The binder, an antibody Fv, covered a mostly helical surface of the large ribosomal subunit protein uL29 from Actinomycetes, where aromatic and aliphatic side chains lie among several arginines and a lysine. Nothing was measured in a laboratory: all structures were modelled, and every outcome was judged by computation.

Target sequence: MMAVATADELRSLSGDELVDKLREAKEELFNLRFQAATGQLSNNRRLRAVRRDIAKIYTVMRERELGITGDPALVAGAADDDATQSERA

Starting design: VH: QVQLVQSGAEVKKPGASVKVSCKASGYTFTSHIMNWVRQAPRQGLEWMGMINPKYGEARYAQKFKDRVTMTRDTSTSTVYMELSSLRSEDTAVYYCARETDDYGSPSLDYWGQGTLVTVSS VL: DIVMTQTPLSLSVTPGQPASISCRSSESLDDDDGFIDLYWYLHKPGQPPQLLIYLASNRYSGVPDRFSGSGSGTDFTLKISRVEAEDVGVYYCMQDNIKQYTFGGGTKVEIK

Modelled complex:
């Protein structure tokens, strides 16, 4: 139903893991921005792939904000301490 | 809070050069690409180029690439844009603008206050 | 280089009424992977420009849902479903082809 396996992998991550993935992806995009675009198709493809990853991460975060999917670390009703985080975190 | 503070207005003659500064604060200077955009009187925004403040690499719009140089000083968190061989049509307000890559998309989220450069004989 | 053409040059809108701004590119902005590198900015009087829409149709964080973007290929539209006083300013589209950015000429929105 949803996108390819990469999006499903992101949905398995906790909110904190998603934030870390986002930071890493943004750092990679920053570094790729100025690598030579001339003559190196692999760099252009990697740049686009990283952009897709960033977009997918935001999509998963958006889904959680809207209540469409749950954060695995914050699954409602799964016992953890009080209201702080789930046991799976 | 993010702030970009630019140097003051300048009056130049045709053929001269101008160097505008943009001092950044409120964020990690080397983590965000800086752009320069200008707005001539009665015209819209025109992108001039960008600089990677971590490594000092720059990329220029084709229109300006023979006349513009962008540099930075990481110790003062400052970027510079120098435009040479000035013409009357270079009269404009020059902005620095910080790039974010939120959502996988380069966008200009914080802008300096602008620097008026007037080129007149 | 890509030319970005905005219409109209200005709009005078009664508060609460819709507004629609058109942006046309001289070349398709679709890439091989379906990204549409078209962005919308608002430059309010006395404030820095702000991002409204990224990748043609996505609202940036914190942007009210009365703003929407649409389009593909060469034709793009920004709509404001109900114009409010704080929406006054000049709206710009921008393209990103990885090497260069190009802004449209701007559309001024005023309250009448």
């Amino acid at each position: 139903m949803m996108a390819v396996a990469t999006a499903d992998e992101l949905r398995s991550l906790s909110g904190d893991e998603l934030v870390d993935k986002l930071r890493e992806a943004k750092e990679e995009l920053f570094n790729l921005r100025f690598q030579a675009a001339t003559g190196q198709l692999s760099n252009n493809r990697r740049l686009r792939a990283v952009r897709r990853d960033i977009a997918k991460i935001y999509t998963v975060m958006r889904e959680r904000e809207l209540g469409i999917t749950g954060d695995p670390a914050l699954v409602a009703g799964a016992a953890d301490d009080d209201a702080t985080q789930s046991e799976r975190a | 809070q993010v702030q970009l503070v630019q140097s003051g207005a300048e009056v130049k003659k045709p053929g001269a050069s101008v160097k505008v500064s943009c001092k950044a604060s409120g964020y990690t200077f080397t983590s965000h690409i800086m752009n320069w955009v200008r707005q001539a009187p009665r015209q819209g925004l025109e992108w001039m180029g960008m600089i990677n403040p971590k490594y000092g690499e720059a990329r220029y719009a084709q229109k300006f690439k023979d006349r513009v140089t962008m540099t930075r000083d990481t110790s003062t968190s400052t970027v510079y844009m120098e435009l040479s061989s000035l013409r009357s049509e270079d009269t404009a307000v020059y902005y620095c603008a910080r790039e974010t890559d939120d959502y996988g998309s380069p966008s200009l989220d914080y802008w300096g206050q602008g620097t008026l450069v007037t080129v007149s004989s | 280089d890509i030319v970005m053409t905005q219409t109209p040059l200005s709009l005078s809108v009664t508060p609460g009424q819709p507004a629609s701004i058109s942006c046309r590119s001289s070349e398709s902005l679709d890439d091989d992977d379906g990204f549409i590198d078209l962005y919308w900015y608002l430059h309010k009087p006395g404030q820095p420009p702000q991002l409204l829409i990224y990748l043609a149709s996505n609202r940036y964080s914190g942007v009210p849902d009365r703003f929407s973007g649409s389009g593909s290929g060469t034709d793009f539209t920004l709509k404001i479903s109900r114009v409010e006083a704080e929406d006054v300013g000049v709206y710009y589209c921008m393209q990103d082809n990885i090497k260069q950015y190009t802004f449209g000429g701007g559309t001024k929105v005023e309250i009448k």

Numbering runs sequentially along each chain. Binder residues are marked heavy-chain or light-chain, and all others belong to the target. Each mutant was made from, and compared with, the best design up to that point, called the baseline.

## Heavy-chain Asn52Asp

In CDR-H2, heavy-chain Asn52 lay against the target's Phe30 and Phe34. Changing it to aspartate brought a predicted loss. The mutant could not be placed reliably on the target, so its contacts were unknown, but a charge may be costly to bury beside two phenyl rings.

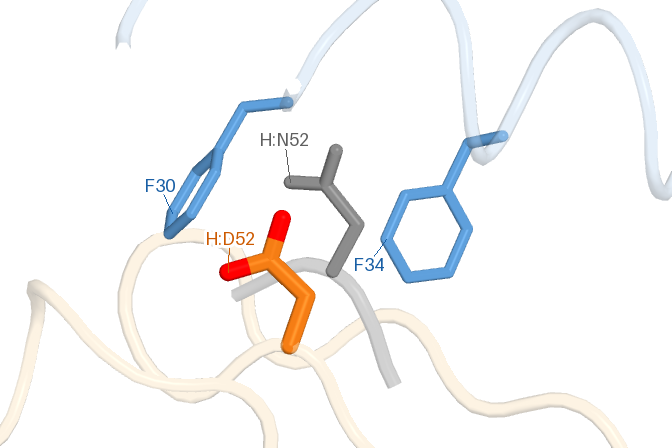
Heavy-chain Asn52Asp, with the old side chain gray, the new one orange, and the target's Phe30 and Phe34 blue. These views use one predicted model apiece and draw its polar contacts as dashes; only those that persist from model to model count as bonds in the text.

## Light-chain Asp37Glu

Light-chain Asp37 in CDR-L1 formed a salt bridge with Arg51. Glutamate, with the same charge and one more methylene, ranked lower. No trustworthy pose emerged, though the result suggested that this site constrains side-chain length.

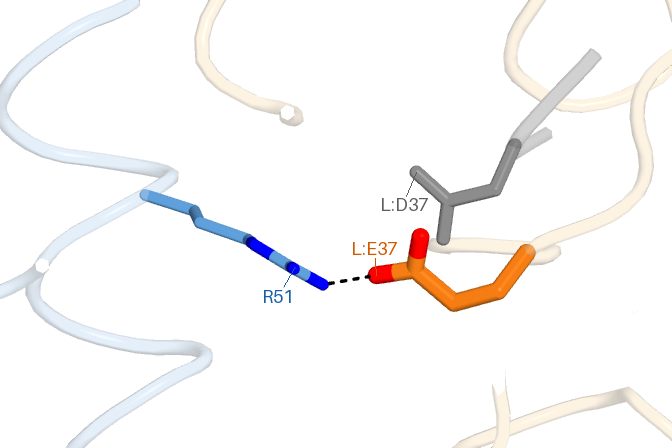
Light-chain Asp37Glu beside the target's Arg51.

## Heavy-chain Glu57Thr

Threonine replaced heavy-chain Glu57, a CDR-H2 residue resting on Phe34. Predicted binding was reduced. The modelled complex was too uncertain to show new contacts or explain the loss.

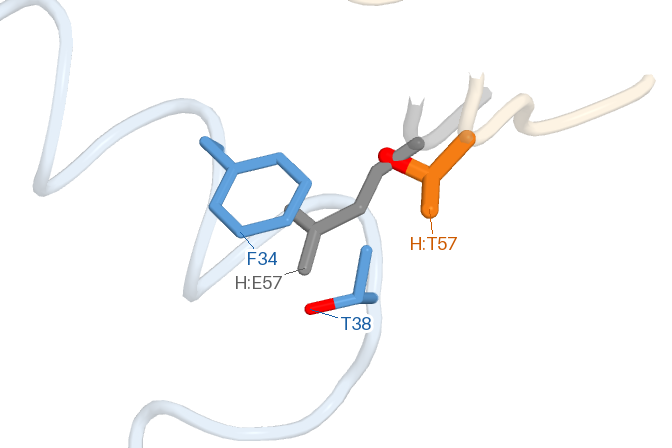
Heavy-chain Glu57Thr with the target's Phe34 and Thr38.

## Heavy-chain Tyr103Trp

Heavy-chain Tyr103 in CDR-H3, which packed against Tyr58, was enlarged to tryptophan. The mutant ranked about level, leaving the starting design as the baseline. The indole only grazed Ile54 and Tyr58, so its extra surface apparently went unused.

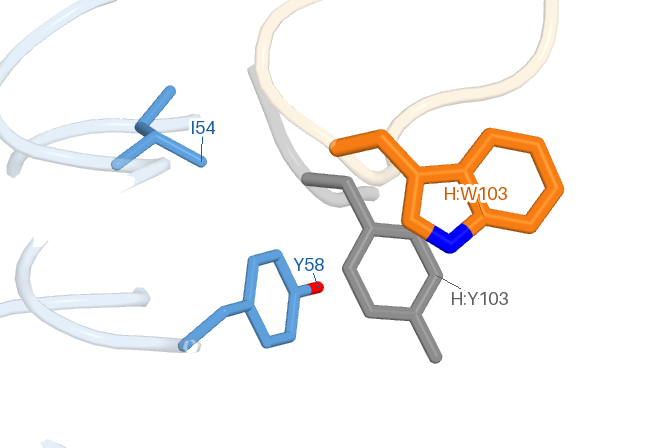
Heavy-chain Tyr103Trp near the target's Ile54 and Tyr58.

## Heavy-chain Asp101Leu

Heavy-chain Asp101 in CDR-H3 touched Lys26 without forming a salt bridge. The leucine mutant outperformed the starting design in silico and became the baseline. Leucine kept the Lys26 contact and reached Leu29 and Phe30, a nonpolar patch that probably suits a hydrocarbon better than a carboxylate. Elsewhere, light-chain Asp33 gained a salt bridge with Arg48, while heavy-chain Met50 lost contact with Arg33.

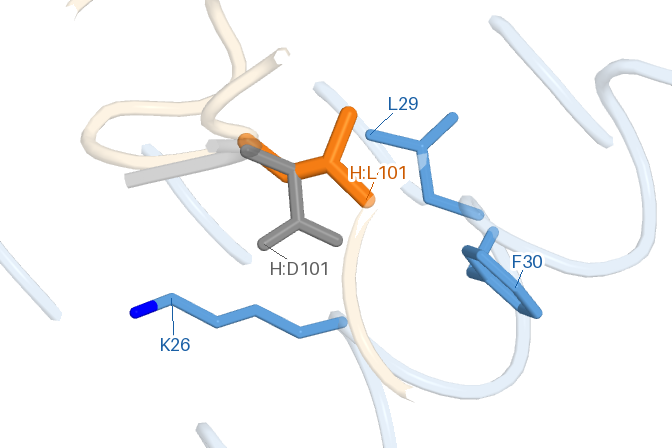
Heavy-chain Asp101Leu with the target's Lys26, Leu29 and Phe30.

## Light-chain Phe35Glu

The ring of light-chain Phe35 in CDR-L1 lay against Arg51 and Arg52. With glutamate in its place, the design underperformed in silico. The new side chain merely brushed Arg52, and among other shifts heavy-chain Pro106 lost its contact with Arg33. Arginine offers a flat face and an aliphatic stem for packing, and an opposite charge seemingly could not make up for the missing ring.

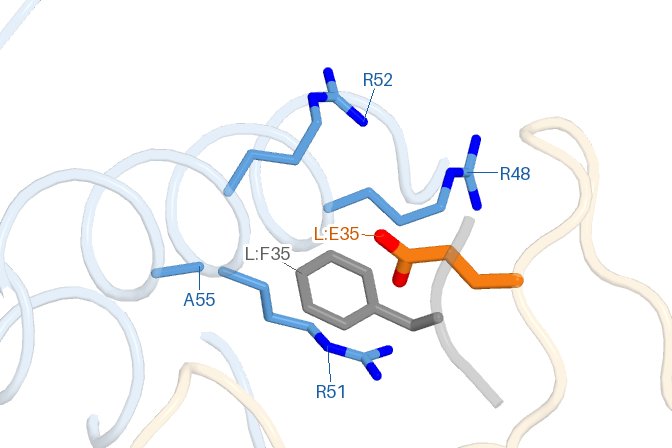
Light-chain Phe35Glu with the target's Arg48, Arg51, Arg52 and Ala55.

## Heavy-chain Pro106Phe

Heavy-chain Pro106 in CDR-H3, whose only target contact was Arg33, was changed to phenylalanine. The predicted gain was large, and the mutation was carried forward. The ring packed against Leu29, Arg33 and Arg51, probably filling space that proline could not reach, although removing proline may also have relaxed the loop.

Heavy-chain Glu57 gained a hydrogen bond to Gln40, and light-chain Lys99 met Ala37. Meanwhile, heavy-chain Ile33 left Phe30, and light-chain Tyr101 lost its hydrogen bond to Arg33.

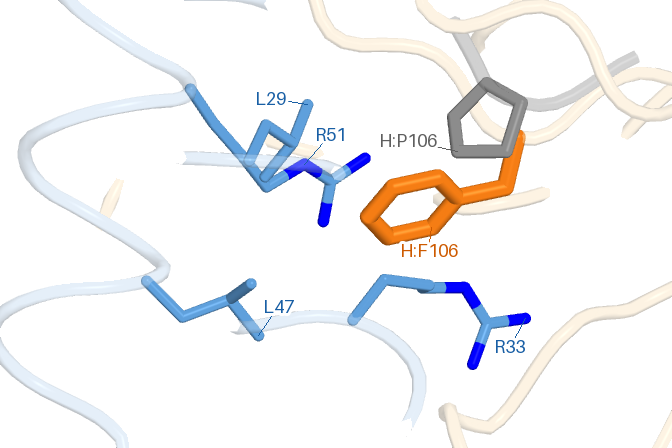
Heavy-chain Pro106Phe among the target's Leu29, Arg33, Leu47 and Arg51.

## Heavy-chain Tyr55Ile

Heavy-chain Tyr55 in CDR-H2 had no consistent contact with the target. Isoleucine there improved predicted binding and joined the baseline. It settled against Phe34, suggesting that a compact hydrophobic side chain fitted beside that ring more readily than tyrosine. Heavy-chain Ile33 regained Phe30, while heavy-chain Pro53 lost it and the hydrogen bond from heavy-chain Glu57 to Gln40 disappeared.

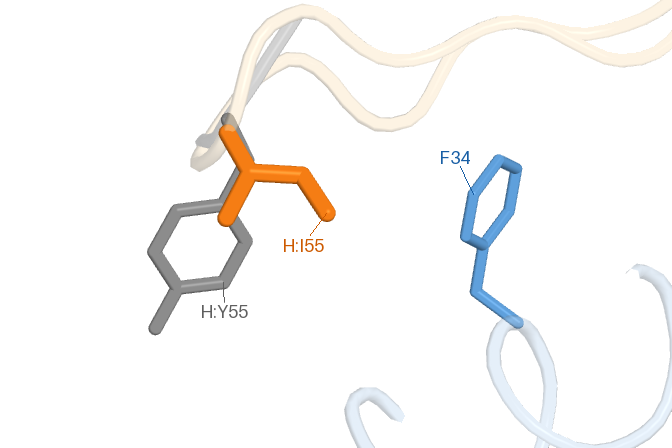
Heavy-chain Tyr55Ile beside the target's Phe34.

## Light-chain Ile98Leu

In CDR-L3, light-chain Ile98 touched Ala36 and hydrogen-bonded to Arg33 through its own backbone. Swapping it for leucine left predicted binding essentially unchanged, and the baseline stood. Leucine kept both contacts, adding packing against Leu47 and a backbone-to-backbone hydrogen bond with Ala37, with no evident benefit.

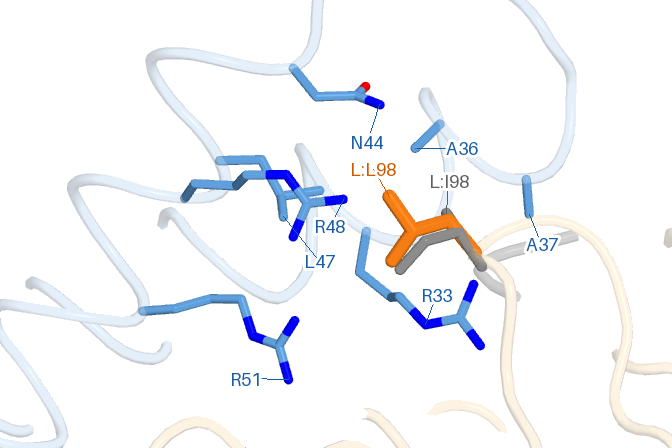
Light-chain Ile98Leu with target residues including Arg33, Ala36, Ala37 and Leu47.

## Heavy-chain Ile33Leu

Heavy-chain Ile33 in CDR-H1, in contact with Phe30 and Phe34, became leucine. There was no clear predicted gain or loss, so isoleucine stayed. Leucine met the same two rings, implying that the position of the branch mattered little.

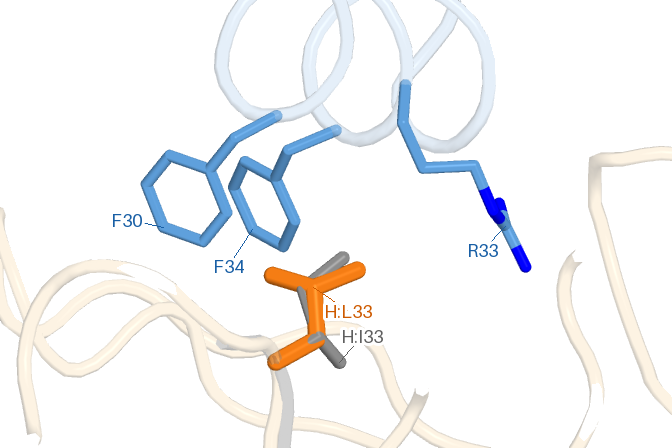
Heavy-chain Ile33Leu with the target's Phe30, Arg33 and Phe34.

## Light-chain Asp33Tyr

Tyrosine replaced light-chain Asp33 in CDR-L1, which formed salt bridges with Arg48 and Arg52. The mutant ranked alongside the baseline and was not retained. Its ring lay against both arginines, and that packing may have offset the lost charge pairing.

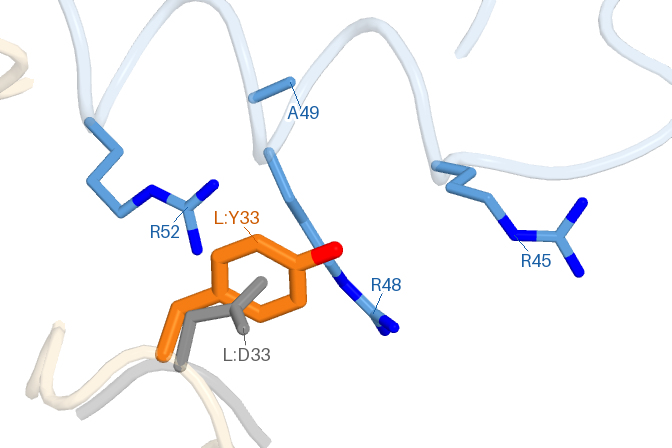
Light-chain Asp33Tyr near the target's Arg45, Arg48, Ala49 and Arg52.

## Light-chain Ile98Asp

Light-chain Ile98, with its Ala36 contact and backbone hydrogen bond to Arg33, was changed to aspartate. This mutant ranked lower. Aspartate hydrogen-bonded to Asn44 but lost both original contacts, although light-chain Tyr101 regained its bond to Arg33. Since leucine was tolerated, a nonpolar side chain probably helps seat this stretch of backbone.

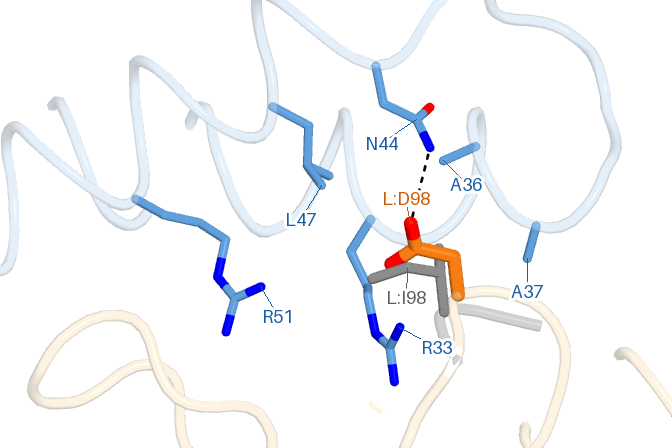
Light-chain Ile98Asp with target residues including Arg33, Ala36 and Asn44.

## Heavy-chain Tyr103Phe

Heavy-chain Tyr103, still against Tyr58, lost its hydroxyl by mutation to phenylalanine. Predicted binding held steady, and tyrosine was kept. The ring still met Tyr58, so the hydroxyl appeared dispensable.

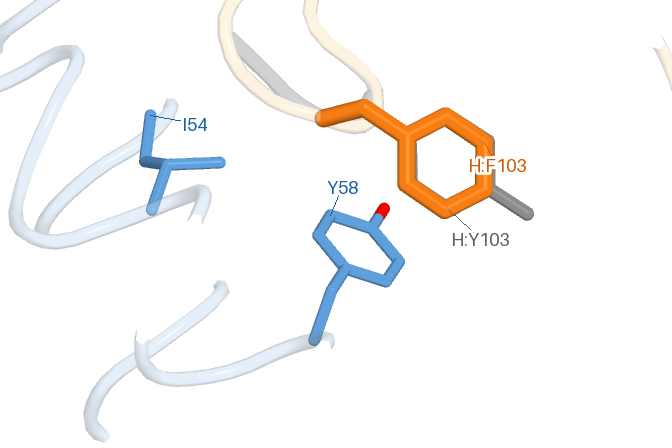
Heavy-chain Tyr103Phe beside the target's Ile54 and Tyr58.

## Heavy-chain Tyr103Leu

Leucine put an aliphatic side chain where heavy-chain Tyr103 had rested on Tyr58. The result was a predicted loss. Leucine also touched Tyr58, so the contacts alone did not explain it, but a flat aromatic ring may pair better with that tyrosine.

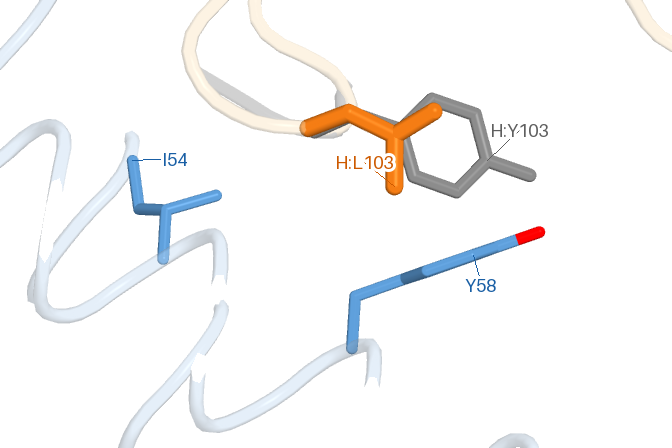
Heavy-chain Tyr103Leu with the target's Ile54 and Tyr58.

## Heavy-chain Tyr103Trp on the later baseline

Tryptophan again replaced heavy-chain Tyr103 against Tyr58, now with the retained CDR-H2 and CDR-H3 mutations present. It roughly matched the baseline in silico and was not adopted. The indole packed against Tyr58 and Thr59, consistent with a site that prefers an aromatic ring but gains little from a larger one.

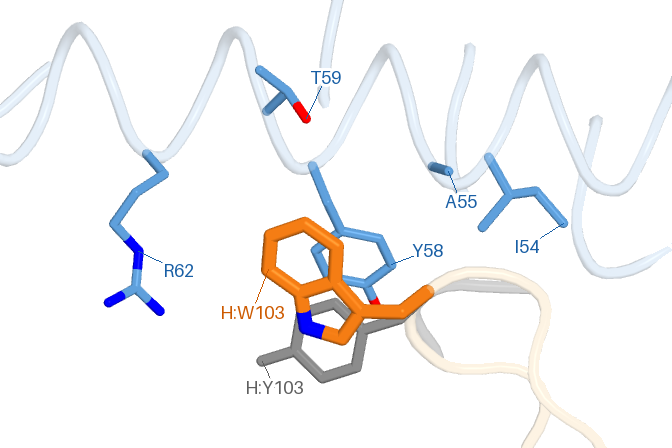
Heavy-chain Tyr103Trp with the target's Ile54, Ala55, Tyr58, Thr59 and Arg62.

## Heavy-chain Glu57Val

Heavy-chain Glu57, lying against Phe34, was changed to valine. The ranking was about the same, and the baseline remained. Valine preserved the Phe34 contact, suggesting that the charge was unnecessary. The similarly shaped threonine may have suffered from its hydroxyl, but it was tried on a different baseline, which clouded the comparison.

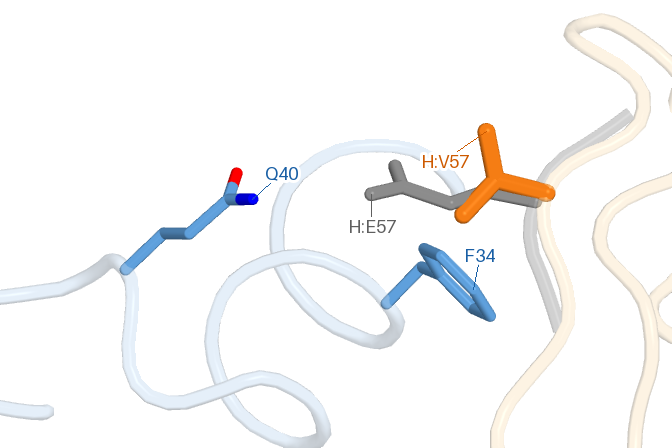
Heavy-chain Glu57Val near the target's Phe34 and Gln40.

## What the predictions favored

The best design carried heavy-chain Tyr55Ile/Asp101Leu/Pro106Phe. It ranked far higher than the start, and its interface was predicted with confidence.

Final design: VH: QVQLVQSGAEVKKPGASVKVSCKASGYTFTSHIMNWVRQAPRQGLEWMGMINPKIGEARYAQKFKDRVTMTRDTSTSTVYMELSSLRSEDTAVYYCARETLDYGSFSLDYWGQGTLVTVSS VL: DIVMTQTPLSLSVTPGQPASISCRSSESLDDDDGFIDLYWYLHKPGQPPQLLIYLASNRYSGVPDRFSGSGSGTDFTLKISRVEAEDVGVYYCMQDNIKQYTFGGGTKVEIK

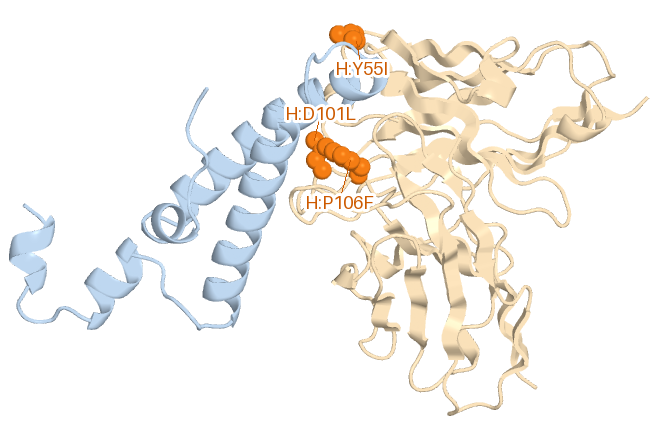
The whole final complex, with the target pale blue, the binder pale orange and the side chains that differ from the start as orange spheres.

The predictions favored nonpolar cover for the target's Leu29, Phe30 and Phe34. The largest step came from phenylalanine at heavy-chain 106, spanning Leu29, Arg33 and Arg51, with further gains from aliphatic side chains at heavy-chain 101 and 55. Isoleucine and leucine served about equally at heavy-chain 33 and light-chain 98. Aromatic rings were preferred at heavy-chain 103, against Tyr58, and at light-chain 35, against Arg51 and Arg52.

Salt bridges accompanied this packing. At light-chain 37, facing Arg51, aspartate was favored over the longer glutamate. In the final model, heavy-chain Glu99 and light-chain Asp96 paired with Arg33, and heavy-chain Asp102 with Lys26, though none of these was varied.

Despite the basic surface, the predictions argued against adding acids at packing positions, namely heavy-chain 52 and light-chain 35 and 98. They also disfavored leucine at heavy-chain 103 and, in the starting design, threonine at heavy-chain 57.